Designing a nanobody against an SMc04008-like domain

The surface covered by this nanobody was built from several helices and their connecting loops, with hydrophobic patches lying beside both acidic and basic side chains. It belonged to the target, an SMc04008-like domain-containing protein from Erythrobacteraceae. All complexes here were modeled, and all binding outcomes were predicted from them, not measured.

Target sequence: MDTNTDTLDQLPDDVAAAAFRRLVRHLQHRHDAQNIDLMGLSGFCRNCLADWILDAGFEGDKADARELIHGMPQNEWKATRQTPATDEQLARMKESVAKNRVE

Starting binder: QVQLQESGGGLVQAGGSLRLSCAASGSISSIISMGWYRQAPGKQRELVAAIDSDGDTLYANSVKGRFTISRDNAANTVYLQMNSLKPEDTAVYYCNVDARITERYEYSYWGQGTQVTVSS

Numbering is sequential along each chain and follows no antibody scheme. Residues belong to the binder unless marked as the target's. At the start, the framework lay against target N75, K78 and A79, while the third binding loop, CDR3, supplied most of the remaining interface. Each candidate was made from, and compared with, the best design so far, called the template.

1. N96P+T102Y was predicted to weaken binding. In the template's CDR3, N96 had packed against and hydrogen-bonded to target K78, while T102 only grazed target V97. Proline lacks that polar side chain and restricts the backbone, but the candidate could not be placed reliably, so neither edit could be singled out.

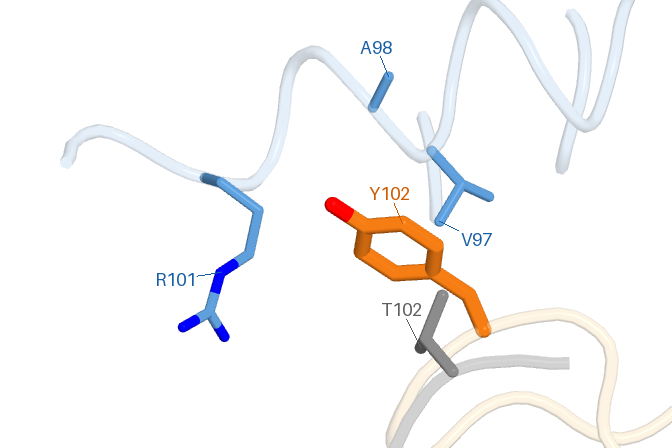
T102Y, with the old side chain in gray, the new one in orange and target V97, A98 and R101 in blue. Dashes in these pictures mark polar contacts in a single prediction; the discussion ignores those that don't recur across predictions.

2. L58I left predicted binding essentially unchanged, and the template was kept. At this CDR2 position, leucine and isoleucine both merely brushed target N75, and neither side chain could hydrogen-bond to its amide.

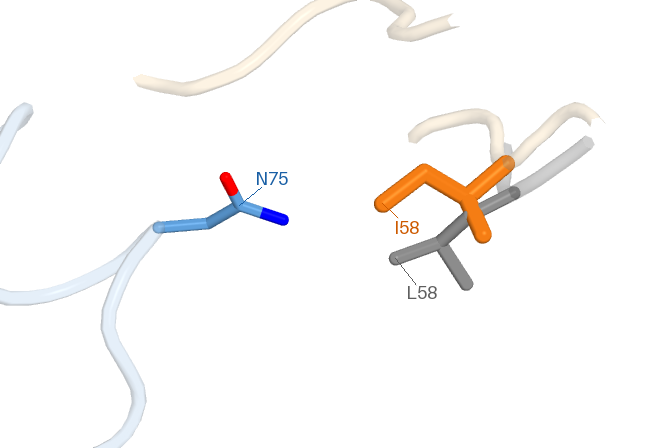
L58I beside target N75.

3. Y109S came out about level in the prediction and was not adopted. The CDR3 tyrosine had rested on target L90, whereas serine found no lasting partner. The binder shifted, and Y105 lost contacts while Q1 and Y37 gained hydrogen bonds to target D87 and K78, perhaps in compensation.

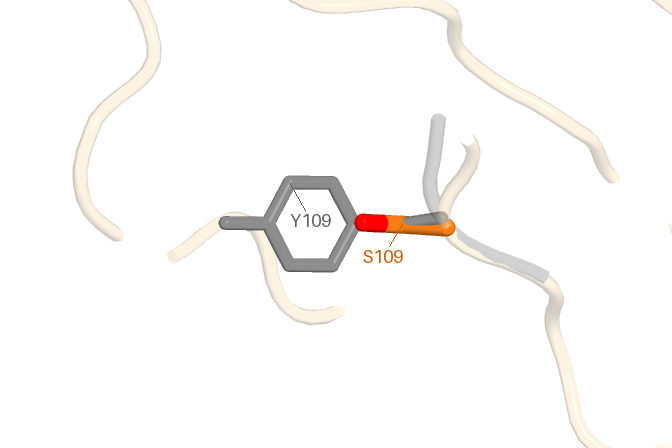
Y109S, with the old binder laid onto the new pose and no target residue near enough to draw.

4. Y107P was expected to reduce affinity. Y107, in CDR3, had lain against target I36, A85, L90 and M93 and hydrogen-bonded to target Q82. Proline only skimmed that glutamine, and the binder moved. Its small ring probably could not span this largely hydrophobic patch.

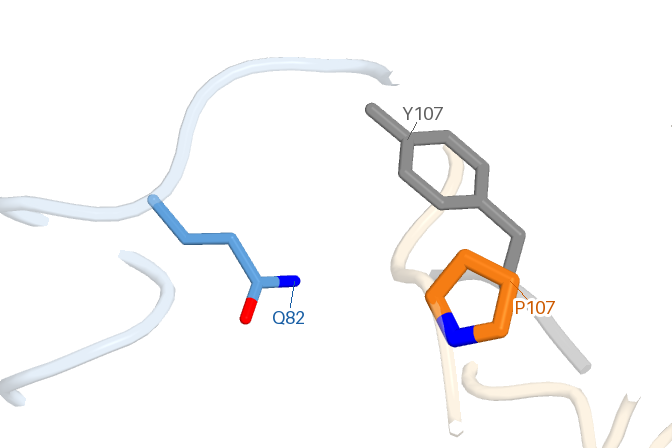
Y107P near target Q82, with the old binder laid onto the new pose.

5. Y105I was predicted to strengthen binding and became the template. Isoleucine kept this CDR3 position packed against target M39 and V97, giving up tyrosine's contacts with target C48 and N100. Next door, R104 gained a salt bridge to target D55. The smaller side chain may have let the loop settle more favorably in this pose.

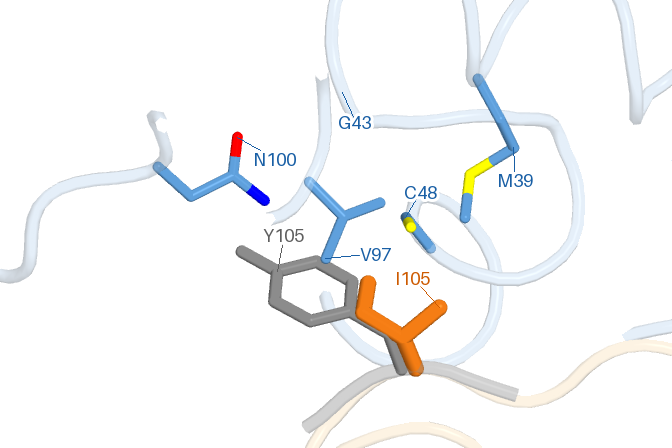
Y105I among target M39, C48, V97 and N100.

6. R104T+Y107F came out behind in the prediction. Threonine lost the salt bridge to target D55. Phenylalanine still packed against target I36 and M93 but, lacking a hydroxyl, made no hydrogen bond to target Q82. Either loss could have mattered.

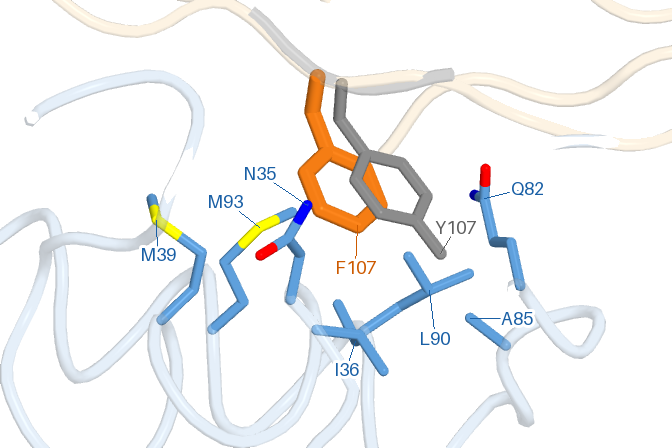
Y107F among target N35, I36, M39, Q82 and M93.

7. With E106Y+S108D, predicted binding was about unchanged, so the template stayed. Tyrosine replaced salt bridges to target K62 and R66 with glancing contacts. D108 kept the backbone hydrogen bond to target Q82, added another bond to it and packed against target K78. Gains and losses along CDR3 may have canceled.

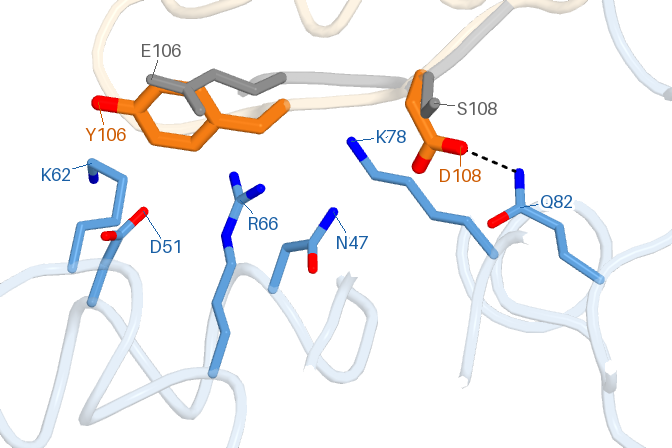
E106Y+S108D with target K62, R66, K78 and Q82.

8. Y107L was predicted to destabilize the complex. Leucine touched target A85 and L90 but lost target I36, M93 and Q82. The binder shifted, breaking salt bridges to target D55 and K62. Hydrophobic character alone seemed insufficient at position 107.

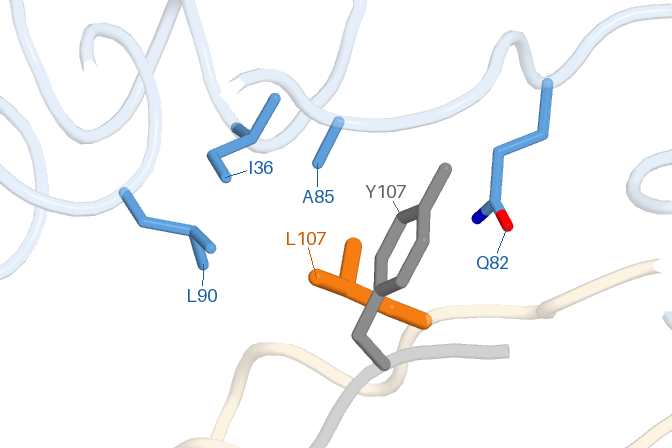
Y107L near target I36, Q82, A85 and L90, with the old binder laid onto the new pose.

9. I101V+Y107L reduced predicted binding. Valine preserved the CDR3 contact with target M93, but leucine reached only target I36, and S108 and W110 lost interactions with target Q82. Given candidate 8, leucine was the likelier cause.

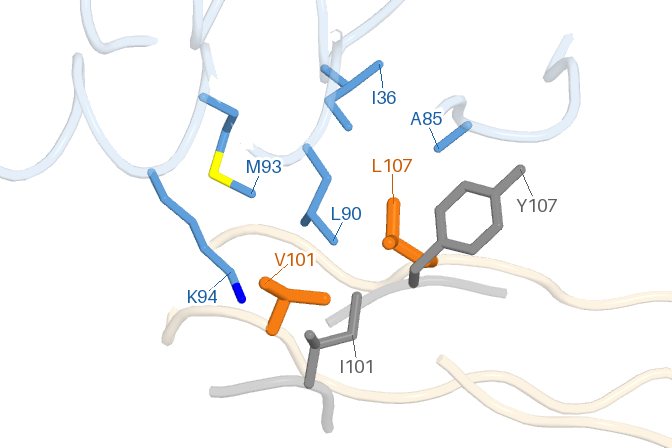
I101V+Y107L near target I36, L90 and M93, with the old binder laid onto the new pose.

10. R104F was expected to reduce affinity. Arginine had paired with target D55, while phenylalanine made no persistent contact. This single edit suggested that a positive charge suited the acidic helix face opposite position 104.

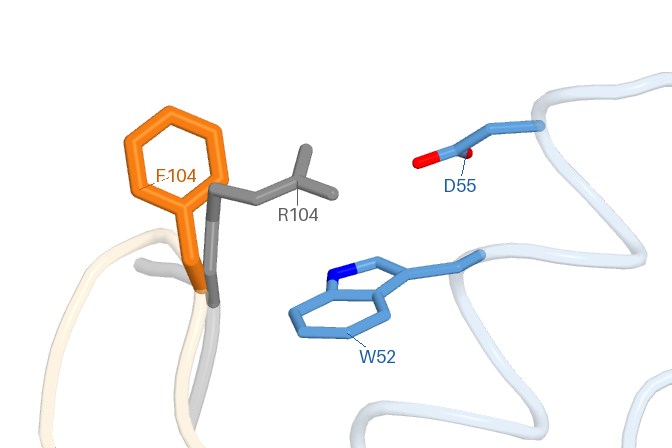
R104F beside target W52 and D55.

11. Y109I fell behind in the prediction. Packing against target L90 disappeared, as did the hydrogen bonds from Y107 and S108 to target Q82. Serine had lost the same packing without evident cost, so the disturbance to these neighbors was the more plausible explanation.

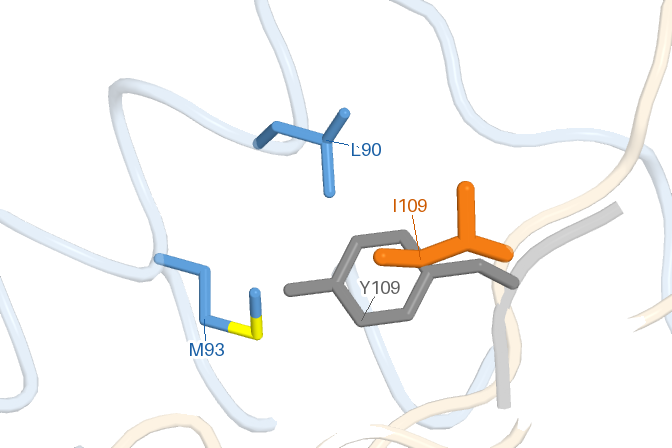
Y109I beside target L90 and M93.

12. R104L+I105R was predicted to weaken binding. L104 exchanged the salt bridge to target D55 for packing against target K94 and V97, while R105 left target M39 and V97 to pair with target D51. The charged and hydrophobic roles of these neighbors were apparently not interchangeable.

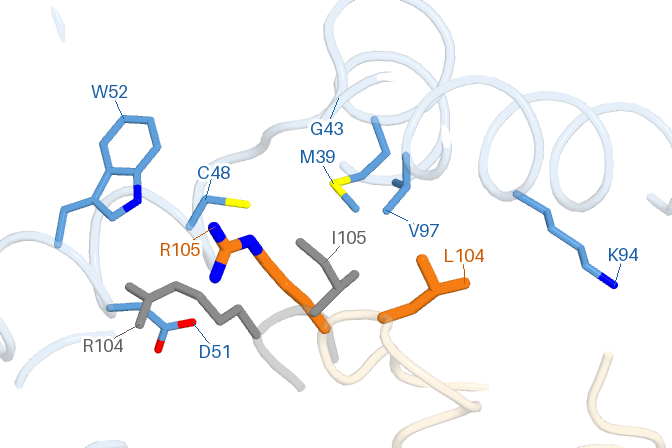
R104L+I105R among target M39, C48, D51, K94 and V97.

13. I32D+L58E was expected to enhance affinity, and both edits entered the template. In CDR1, where isoleucine had lacked a stable partner, D32 formed a salt bridge to target K62. E58 turned a marginal contact with target N75 into a hydrogen bond. Both carboxylates found complementary polar groups, though their contributions could not be separated.

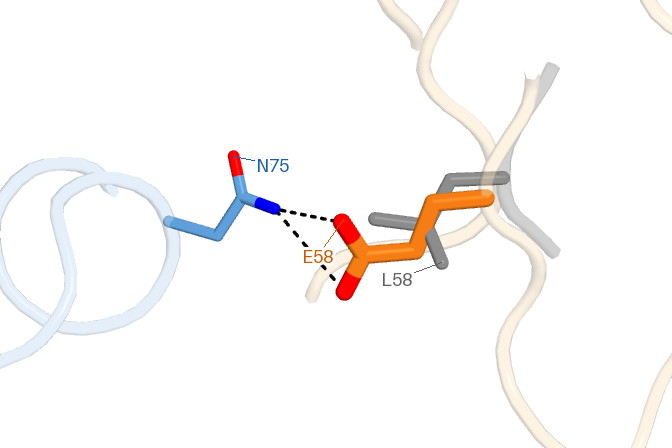
L58E beside target N75.

14. Y107R was predicted to stabilize the complex and was carried forward. Arginine left target I36, Q82 and M93, packed along target A85 and L90, hydrogen-bonded to that alanine's backbone and formed a salt bridge to target D87. Its long stem and charged tip probably combined packing with polar bonds as leucine could not. The binder also shifted, so that Y37 bonded to target K78 instead of N75, and D32 lost its salt bridge.

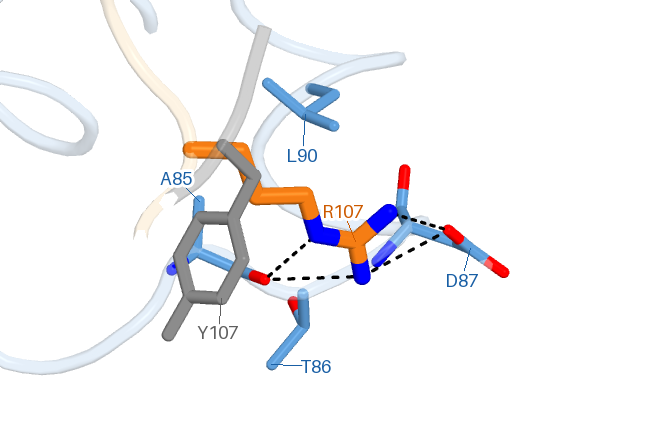
Y107R near target A85, D87 and L90, with the old binder laid onto the new pose.

15. R107S greatly reduced predicted binding. Serine retained the hydrogen bond to the backbone of target A85 but lost the packing and the salt bridge to target D87. Arginine's value therefore appeared to lie in its reach and charge.

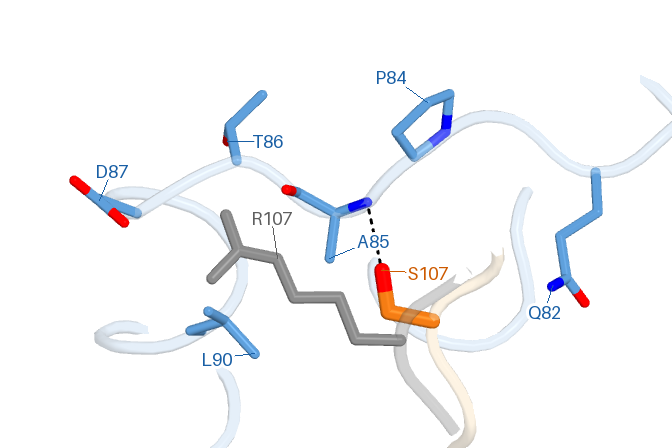
R107S near target A85, D87 and L90.

16. D98Q+E106G came out far behind in the prediction. These CDR3 carboxylates had formed salt bridges to target K78 and R66, respectively. Both charges were removed, and glycine may also have loosened the loop. No dependable binding arrangement emerged, leaving the cause uncertain.

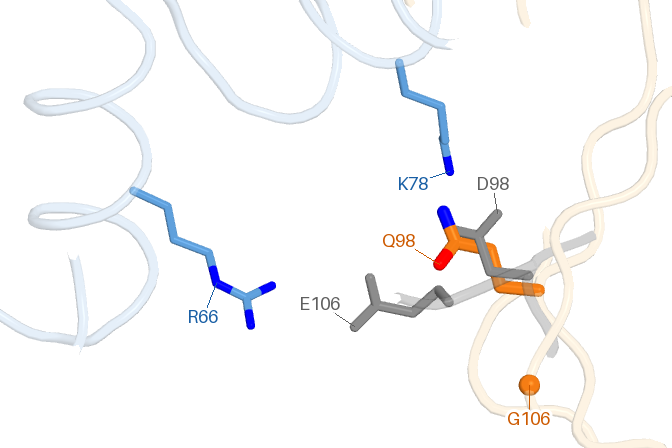
D98Q+E106G near target R66 and K78, with the candidate laid onto the template's pose.

17. R104F, made on the newer template, was predicted to weaken binding sharply. By now arginine packed against target N47, C48 and D51, with a salt bridge to that aspartate and a backbone hydrogen bond to the asparagine. Phenylalanine touched only target V97. Arginine's fuller role may explain why the penalty exceeded that of candidate 10.

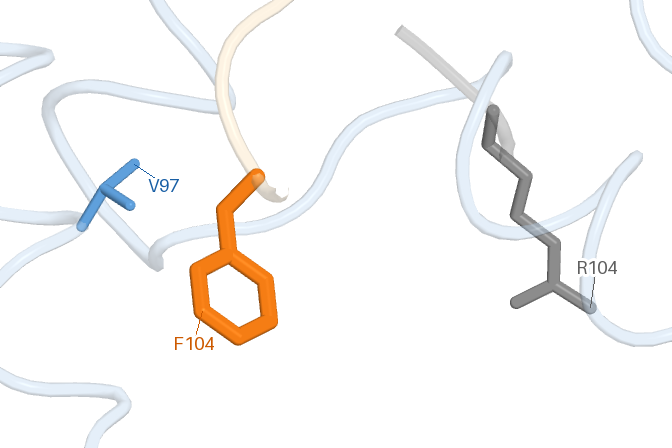
R104F near target V97, with the old binder laid onto the new pose.

18. I105Y+S108V improved predicted binding, and both edits were kept. Like isoleucine, Y105 lay against target N35, I36 and M93, but it left target M39, reached target A85 and L90, and hydrogen-bonded to target Q82. It thus filled much of the site vacated by Y107, which may explain why a residue profitably removed in candidate 5 could return. V108 traded a hydrogen bond for packing against target K78 and Q82. Neither edit was tested alone on this template.

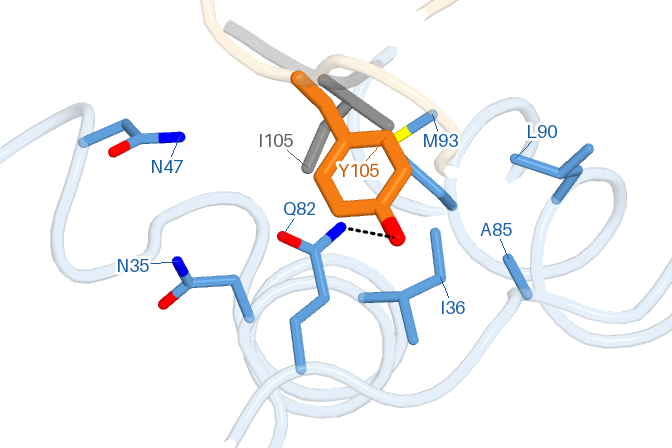
I105Y among target N35, I36, Q82, A85, L90 and M93.

Candidate 18 was the best design overall, far ahead of the start in predicted binding and with a confidently modeled interface. Because position 105 had reverted to tyrosine, its net edits were I32D+L58E+Y107R+S108V.

Final binder: QVQLQESGGGLVQAGGSLRLSCAASGSISSIDSMGWYRQAPGKQRELVAAIDSDGDTEYANSVKGRFTISRDNAANTVYLQMNSLKPEDTAVYYCNVDARITERYERVYWGQGTQVTVSS

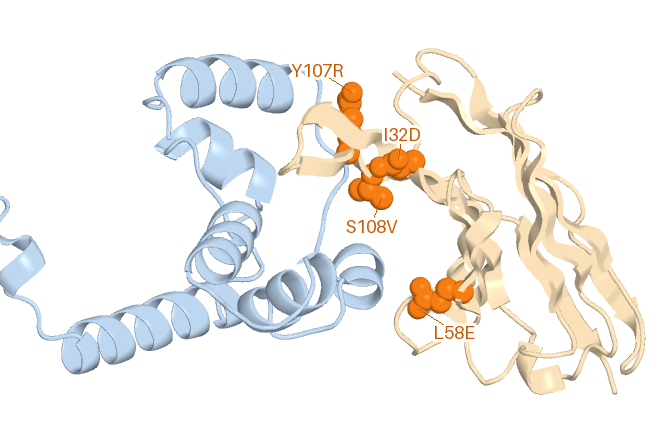
The final complex, with the target in pale blue, the binder in pale orange and side chains that differ from the start as orange spheres.

Against this target, the predictions favored a CDR3 that covered the hydrophobic patch at target I36, A85, L90 and M93 and matched the charges around it. In the final pose, I101 and Y105 supplied hydrophobic bulk, although the preference at 105 seemed to depend on what occupied 107. Long, positive side chains were favored at 104 and 107, facing target D51 and D87. Acidic D98 and E106 faced target K78 and R66, though E106 was once replaced, alongside S108D, without net cost.

Around this core, Y37, N96, V108 and W110 enclosed target K78, and E58 offered target N75 a hydrogen-bond acceptor. Support for D32, E58 and V108 came only from paired edits, and the D32 salt bridge did not persist. The predictions argued against uncharged replacements at 104, short or purely hydrophobic side chains at 107, and isoleucine at 109. Every candidate that put proline or glycine into CDR3 also fell behind.